User: The target is shikimate kinase.

Target sequence: MKNIILIGMPGAGKSTVGVLLAKSMGYDFVDADLVIQKQQGTKLQNIIDDRGLDGFKQAEEQALLSINDKKAIIATGGSAVFSAAGMAHLKENGICVYLRVDEQELIRRLTNIKTRGIACRPGETVAEIIAEREVYYNRYADITIDCLNTTAEQVVGMIMDRIK

Starting binder: GKEEERLLEEARELFLELLALFAKIRKIQRKPGSGADKKLEKKLKAEFEAAAKKLRKVGKKSDNPEIQEFLQYIRIMMRMINQ

Co-folded model of the target and the binder:
């Protein structure tokens, strides 16, 4: 049985859906960001402060390449899809599932800022970020789940129906 | 508590500032520019990095999932503006 690899924007629910999916399938749960921190012996933000984005990219790819789990749900960080070698390794024995959430829903989940009278349009900025990342998500996704108006439990059910 | 709530509010303010800076930088990057535009872009990137470093400092003090998600967005934005 193949691993399940979760990709998507920060705030898409990869960890919440991933834990619930692991429970439903009897799978382990692996958080790629925790693998990075364990291997480096420090928090992600320290890696970025000390080694910049290039050093973080190297540490992240090393972590992805080290994941050889079986029967696991692997939740990836927001930049994992930028690692071609890392994604190829994960997909050797994994089904890649893109959790797609639109920019307005992501803003709602992230900031809860409806009451602050925002002068700029954060949704337009988030939309540009999504558009840039969408190419990578579509490149790697074996399955795309549209998470509009869905609970985490419903998303789990949709994934399980699709991997049968 | 009150400290965690203060950290979250600081993180939200920094995140909004970073989104605004990102938008300004991307606007310059989409248009062929003059030397003045290139100098402004460099200045805005420095401001972005300074604000991002402040948010990372907040993130070292808190495991709040919302703050940690902001930090993931900042990583993505930093990569995009430095391509």
């Amino acid at each position: 049985m193949k691993n399940i690899i979760l990709i998507g924007m920060p705030g898409a629910g990869k960890s919440t859906v991933g834990v619930l999916l692991a429970k439903s399938m009897g799978y382990d749960f692996v958080d790629a960001d925790l693998v990075i921190q364990k291997q480096q012996g420090t928090k992600l933000q320290n890696i970025i402060d000390d080694r910049g984005l290039d050093g973080f990219k190297q540490a992240e790819e090393q972590a992805l390449l080290s994941i050889n789990d079986k029967k696991a749900i692997i939740a990836t960080g927001g930049s994992a899809v930028f690692s071609a070698a890392g994604m190829a390794h994960l997909k050797e024995n994994g089904i890649c599932v893109y959790l797609r959430v639109d920019e307005q829903e992501l803003i709602r989940r992230l900031t809860n800022i409806k009451t602050r009278g925002i002068a700029c349009r954060p949704g337009e900025t988030v939309a540009e970020i999504i558009a840039e990342r969408e190419v990578y998500y579509n490149r790697y996704a074996d399955i795309t789940i549209d998470c509009l108006n869905t609970t985490a439990e419903q998303v789990v059910g949709m994934i399980m129906d699709r991997i049968k | 508590g009150k400290e965690e709530e203060r950290l979250l509010e600081e993180a939200r303010e920094l995140f909004l500032e970073l989104l605004a800076l990102f938008a300004k930088i991307r606007k310059i990057q989409r248009k062929p520019g003059s030397g003045a535009d290139k100098k402004l872009e460099k200045k805005l990137k420095a401001e972005f990095e300074a604000a991002a470093k402040k948010l990372r400092k907040v993130g070292k003090k808190s495991d709040n999932p919302e703050i940690q998600e902001f930090l993931q967005y900042i990583r993505i934005m930093m990569r995009m503006i430095n391509q």

All structures and binding effects here are predicted by computation, and none is measured.

What does the binder swap Met80Gly do in the first trial?

Reply: It ranks about the same, so the starting binder remains the parent sequence, the best design so far. Met80, on binder helix 3, rests against the target's Ile129 and Glu132, whereas glycine makes no lasting contact. Meanwhile, binder Arg26 stops packing against target Glu128 and gains a salt bridge to Glu132, which may offset the loss.

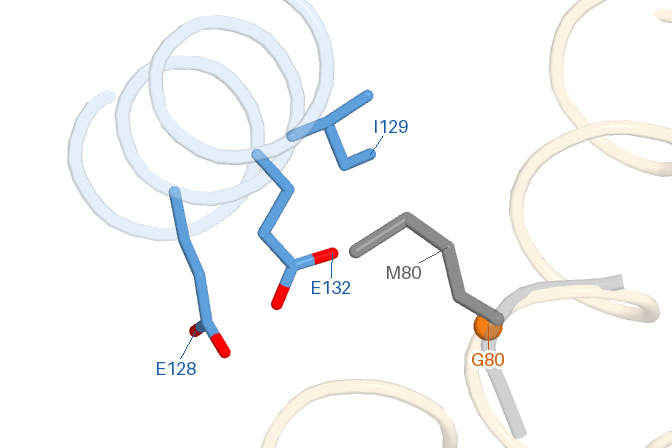
Binder swap Met80Gly, with the old side chain in gray, the new residue in orange, and target Glu128, Ile129 and Glu132 in blue. Only one of the repeated predictions is pictured each time, with dashes for its possible hydrogen bonds; the text counts only contacts that most of the models share.

User: What about Leu19Gln together with Ile76Lys?

Reply: The pair ranks far worse and is dropped. In the parent sequence, Leu19 on helix 1 touches target Pro122 and Thr125, and Ile76 on helix 3 touches target Pro10 and Arg133. The variant cannot be placed reliably on the target, so its contacts are unknown. Polar side chains probably suit these packing sites poorly, though either swap could be responsible.

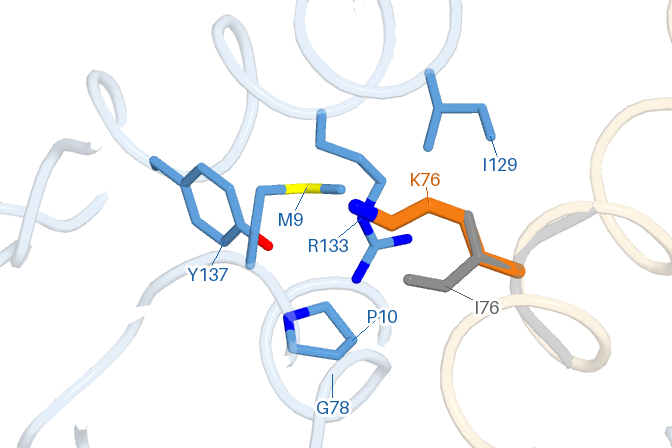
Ile76Lys, with the variant overlaid on the parent's pose, near target Met9, Pro10 and Arg133.

User: How does Tyr73Phe fare?

Reply: It is computed to be favorable and joins the parent sequence. Tyr73 on helix 3 lies against target Met9, Pro10 and Leu110 and hydrogen-bonds to the Pro10 backbone. Phenylalanine gives up that bond but keeps the packing and extends it to target Leu106, Val126 and Ile129. This nonpolar patch seems to prefer a ring without a hydroxyl. Elsewhere, binder Arg26 and Arg75 gain salt bridges to target Glu132 and Asp33, respectively.

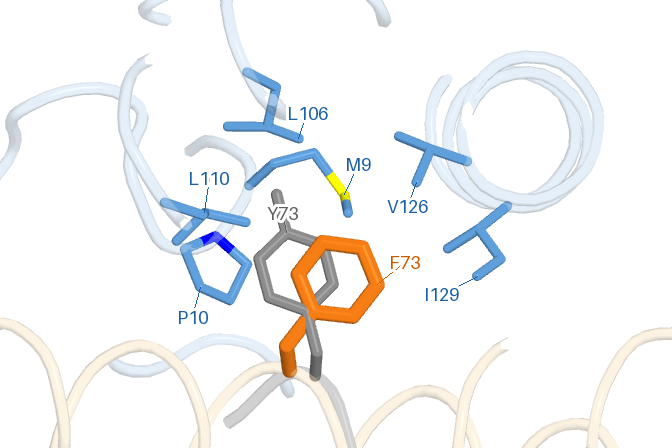
Tyr73Phe among target Met9, Pro10, Leu106, Leu110, Val126 and Ile129.

User: And Gln72Arg, next door?

Reply: That swap is expected to be neutral and is not kept. Gln72 touches target Pro10. Arginine does too, while also reaching target Gly77 and forming a salt bridge with Asp33, but binder Ile76 loses contact with target Gly78. The new charge pair may only just repay the cost of shedding its surrounding water.

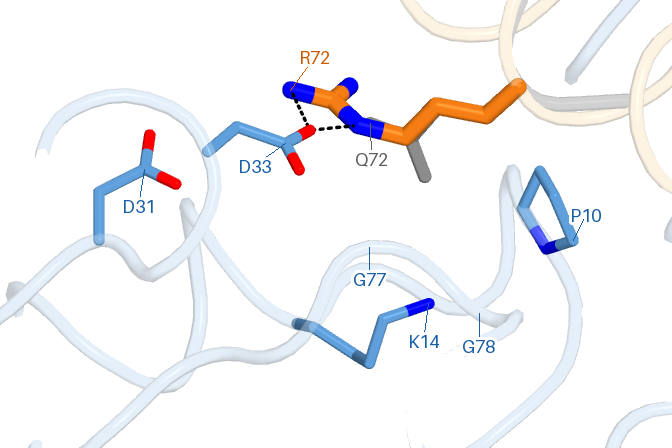
Gln72Arg beside target Pro10, Asp33, Gly77 and Gly78.

User: What happens with Arg75Trp and Ile76His?

Reply: Together they are expected to hurt greatly, so the parent sequence stands. Arg75 on helix 3 contacts target Ile48 and Phe56 and pairs with Asp33. Tryptophan adds target Leu53 and Ser79 but forfeits the salt bridge. At binder position 76, histidine trades target Met9 for Ile129 and hydrogen-bonds to Arg133. The lost charge pair, a polar ring at a packing site, or both could outweigh the added contacts.

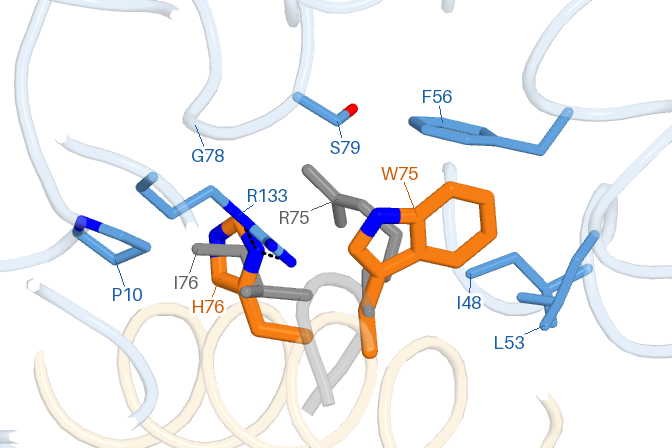
Arg75Trp and Ile76His with target Pro10, Ile48, Leu53, Phe56 and Arg133.

User: How does Arg79Tyr compare?

Reply: It ranks better and is carried forward. Arg79 on helix 3 lies against target Leu53, Lys57, Ser79 and Phe82, which puts its positive charge near that of Lys57. Tyrosine keeps those neighbors, adds target Phe56 and hydrogen-bonds to target Glu60. Relief of the repulsion and the ring's fit are both plausible reasons.

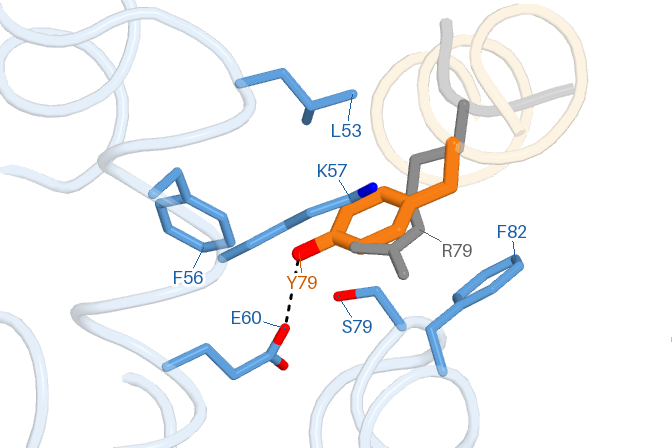
Arg79Tyr next to target Leu53, Phe56, Lys57, Glu60 and Phe82.

User: What does Gln72Leu do?

Reply: The ranking hardly moves, and Gln72 stays. In the current parent sequence, the glutamine touches target Pro10 and hydrogen-bonds to Asp33, while leucine retains only the Pro10 contact. Binder Arg75 also exchanges its salt bridge with target Glu60 for a hydrogen bond to the Gly77 backbone. With glutamine, arginine and leucine faring alike, position 72 appears tolerant.

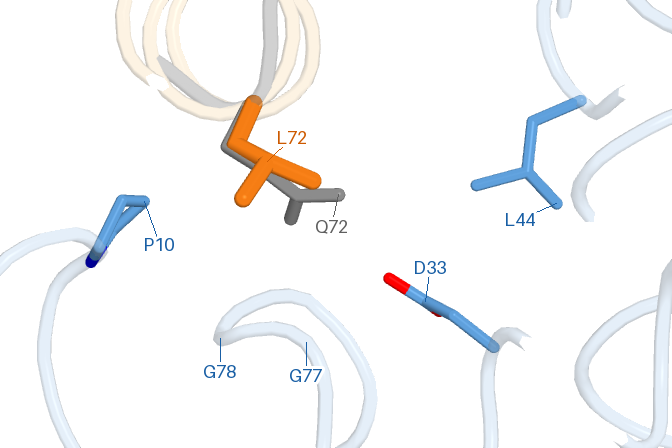
Gln72Leu near target Pro10, Asp33 and Gly77.

User: And Glu69Thr?

Reply: It is computed to be neutral, leaving the parent sequence unchanged. Glu69 on helix 3 forms a salt bridge with target Arg109, hydrogen-bonds to the Gly11 backbone and touches Leu110. Threonine replaces all of this with a contact to target Pro10, which suggests that the glutamate's polar interactions bring little net benefit.

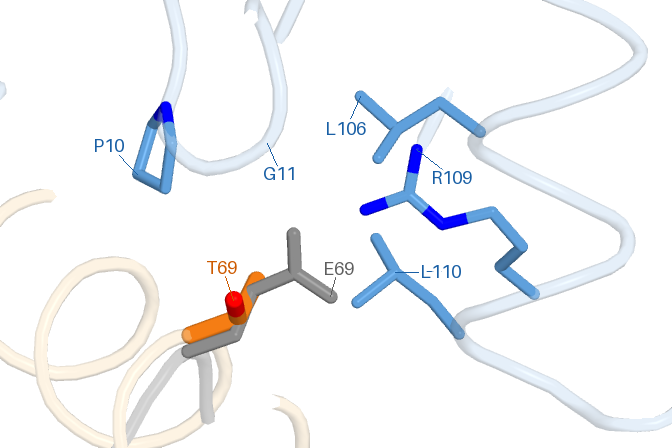
Glu69Thr with target Pro10, Gly11, Arg109 and Leu110.

User: What comes of Tyr79Val?

Reply: It ranks level with the parent sequence, which keeps Tyr79. Valine still reaches target Leu53 and Phe82, but loses Phe56, Lys57, Ser79 and the hydrogen bond to Glu60. The earlier gain at this position may therefore owe more to removing arginine than to adding a ring. New contacts elsewhere, including a salt bridge from binder Arg30 to target Glu132, could also compensate.

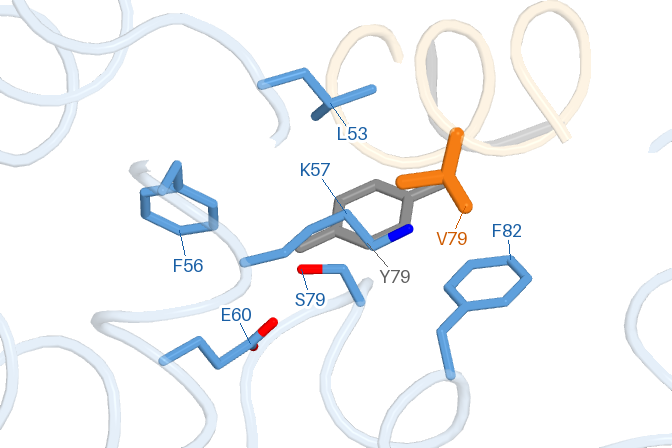
Tyr79Val beside target Leu53, Phe56, Lys57, Glu60 and Phe82.

User: How about Ile76Tyr?

Reply: This swap is computed to be strongly unfavorable and is set aside. Ile76 sits among target Met9, Pro10, Gly78 and Arg133. Tyrosine keeps them all, adds target Ser79 and hydrogen-bonds to the Gly78 backbone, while binder Met80 loses touch with target Arg133. The contacts alone do not explain so large a drop, but the site may be too tight for a bulky ring with a polar tip.

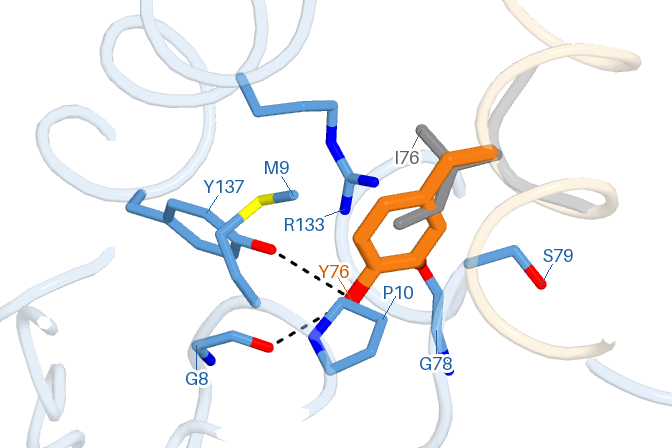
Ile76Tyr among target Met9, Pro10, Gly78, Ser79 and Arg133.

User: What is the effect of Leu16Lys with Lys53Glu?

Reply: The combination ranks worse, and neither swap is kept. Leu16 on helix 1 leans on target Pro122, whereas lysine only grazes target Thr111. On helix 2, binder Lys53 is in marginal contact with target Asp49, and glutamate puts a like charge beside that aspartate. Binder Arg75 also loses its salt bridge to target Glu60. Lost packing and repulsion may both contribute, but this trial cannot separate them.

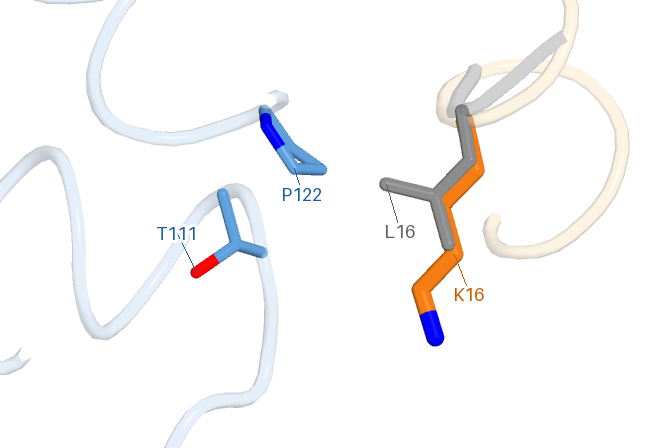
Leu16Lys near target Thr111 and Pro122.

User: And Phe73Val with Ile76Val?

Reply: That variant ranks far worse and is discarded. In the parent sequence, both residues cover target Met9 and Pro10, with Phe73 extending to target Leu110, Val126 and Ile129. With the valines, the binder is modelled in a different pose, where Val73 meets target Thr16, Val19 and Leu20, and Val76 meets target Leu20 and Lys23. Together, the smaller side chains probably fill the original site too poorly to hold the binder there.

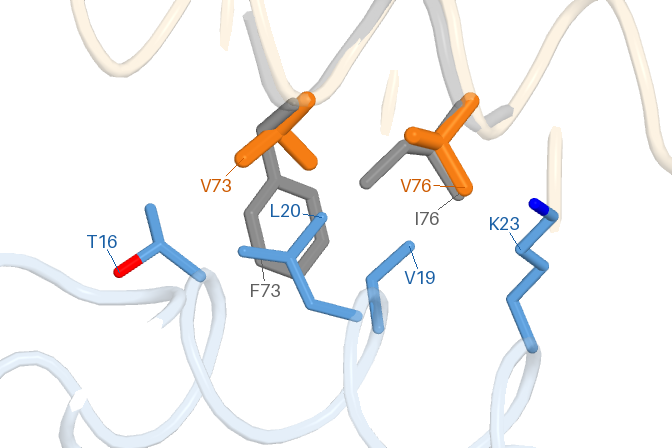
Phe73Val and Ile76Val, with the old binder overlaid on the new pose, by target Thr16, Val19, Leu20 and Lys23.

User: What do Glu69Leu and Ile76Leu do?

Reply: They are expected to help, and both enter the parent sequence. Leu69 gives up the glutamate's bonds to target Gly11 and Arg109 and lies against Pro10, Arg109 and Leu110. Leu76 keeps target Met9, Pro10 and Arg133, and reaches Phe82 in place of Gly78. Better nonpolar packing around target Pro10 is a reasonable explanation, though neither swap can be credited alone.

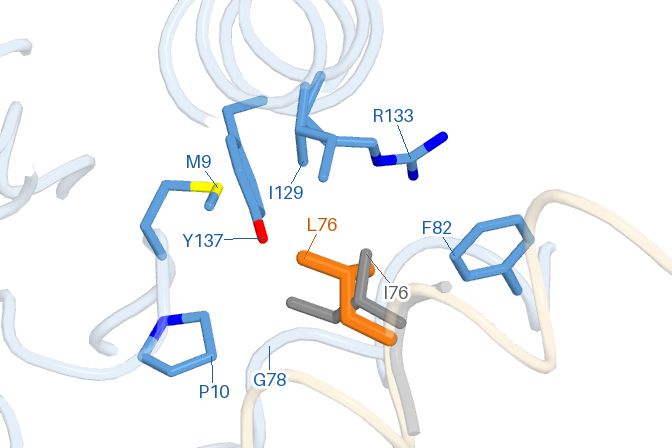
Ile76Leu with target Met9, Pro10, Gly78, Phe82 and Arg133.

User: How does Glu4Gln rank?

Reply: About the same, so it is not adopted. Position 4 on helix 1 has no persistent contact with the target as either glutamate or glutamine, so its charge probably matters little to the interface.

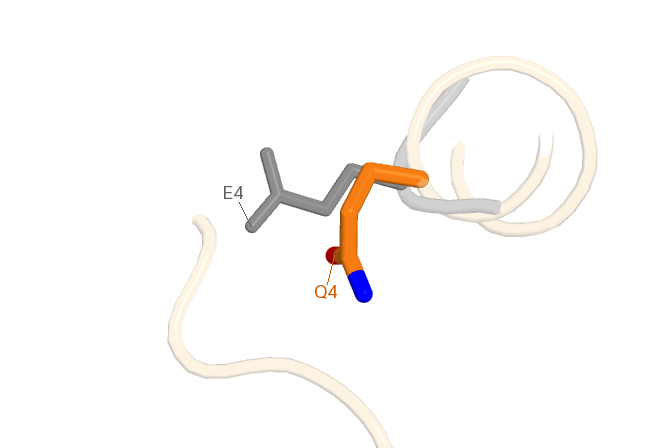
Glu4Gln, with no target residue near enough to show.

User: What about Arg30Glu plus Tyr79Pro?

Reply: The pair is computed to be unfavorable, and the parent sequence holds. Arg30 on helix 1 forms salt bridges with target Glu128 and Glu132, and glutamate loses both. Pro79 retains only target Leu53 and Phe82, and binder Gln83 no longer touches Phe82. Valine at position 79 has the same reduced contacts without a penalty, so the likelier causes are the missing salt bridges or proline's tendency to disrupt a helix.

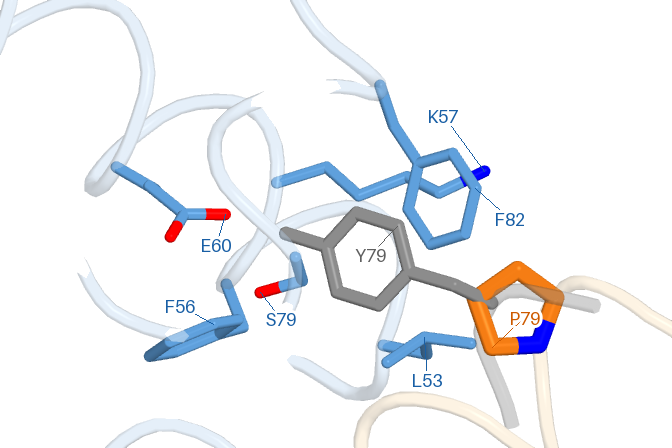
Tyr79Pro near target Leu53, Phe56, Glu60 and Phe82.

User: How do Lys60Leu and Leu76His fare?

Reply: They are expected to hurt and are left out. Lys60 on helix 2 touches target Gln45, hydrogen-bonds to Asn46 and pairs with Asp49. Leucine lies against target Lys43, Gln45 and Asn46 without those polar bonds. His76 trades target Phe82 for Gly78 and makes a backbone hydrogen bond to Arg133, while binder Arg75 loses its salt bridge to target Glu60. Both trials with His76 rank worse, but each includes another swap, so its share is uncertain.

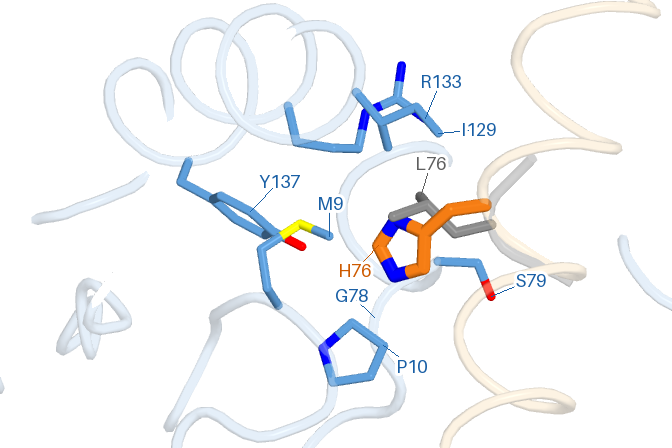
Leu76His among target Met9, Pro10, Gly78 and Arg133.

User: And Leu71Met?

Reply: It is expected to make little difference, so Leu71 remains. Either side chain at this helix 3 position rests on target Gln45, and the more flexible methionine finds no new partner.

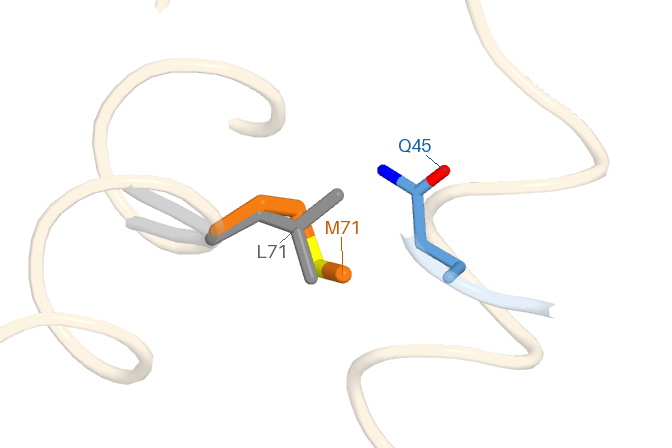
Leu71Met beside target Gln45.

User: What does Ala46Lys do?

Reply: It is computed to be neutral and is not carried forward. Neither alanine nor lysine at this helix 2 position engages the target consistently, so the added charge apparently has nothing there to pair with.

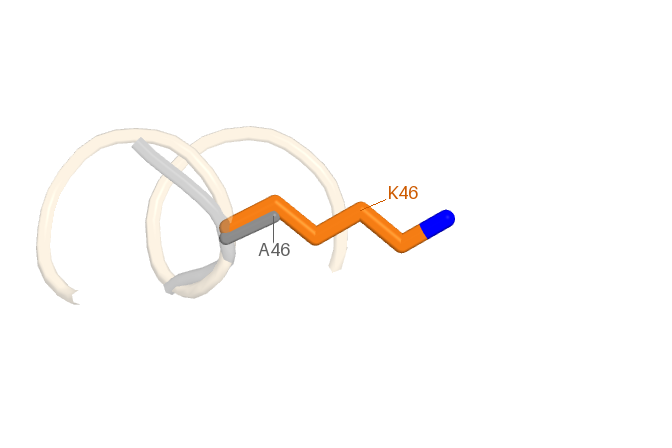
Ala46Lys, with no target residue close enough to appear.

User: Which design ranks best overall?

Reply: The one carrying Glu69Leu, Tyr73Phe, Ile76Leu and Arg79Tyr, all on helix 3. It ranks far better than the starting binder, and its interface is predicted with confidence.

Its sequence: GKEEERLLEEARELFLELLALFAKIRKIQRKPGSGADKKLEKKLKAEFEAAAKKLRKVGKKSDNPEIQLFLQFIRLMMYMINQ

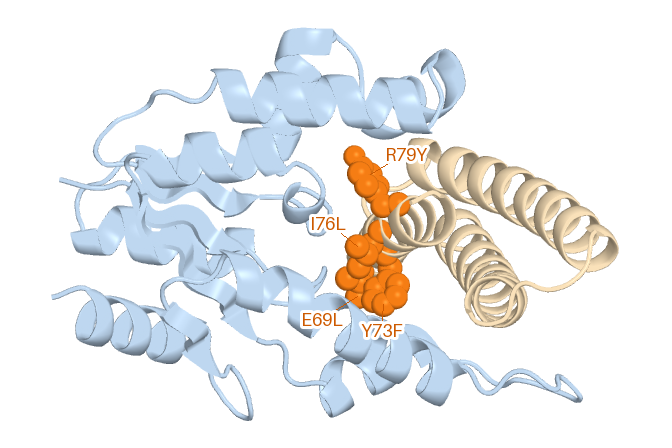
The whole final complex, with the target in pale blue, the binder in pale orange and the side chains that differ from the start as orange spheres.

User: What does this target want from a binder?

Reply: The predictions favor a nonpolar face on helix 3 covering target Met9, Pro10, Leu110 and Ile129. Binder position 73 does better with phenylalanine than tyrosine, and position 76 suits leucine or isoleucine, with the best design pairing Leu76 with Leu69. At binder position 79, an uncharged side chain such as tyrosine or valine suits target Leu53 and Phe82.

Around that core, the favored design keeps binder Leu16 and Leu19 against target Pro122 and meets the target's acidic residues with positive charges. Binder Arg26 and Arg30 face the target's Glu128 and Glu132 patch, binder Arg56 and Lys60 pair with target Asp49, and binder Arg75 pairs with target Asp33 and Glu60. Support for these comes only from modelled contacts and combined swaps. Binder positions 4, 46, 71, 72 and 80 tolerate the swaps tried.

The predictions argue most directly against tyrosine at binder position 76 and arginine at 79, beside target Lys57. The combined swaps also suggest avoiding histidine or lysine at 76, shrinking 73 and 76 together, proline within helix 3, and acidic side chains facing the target's acidic patches.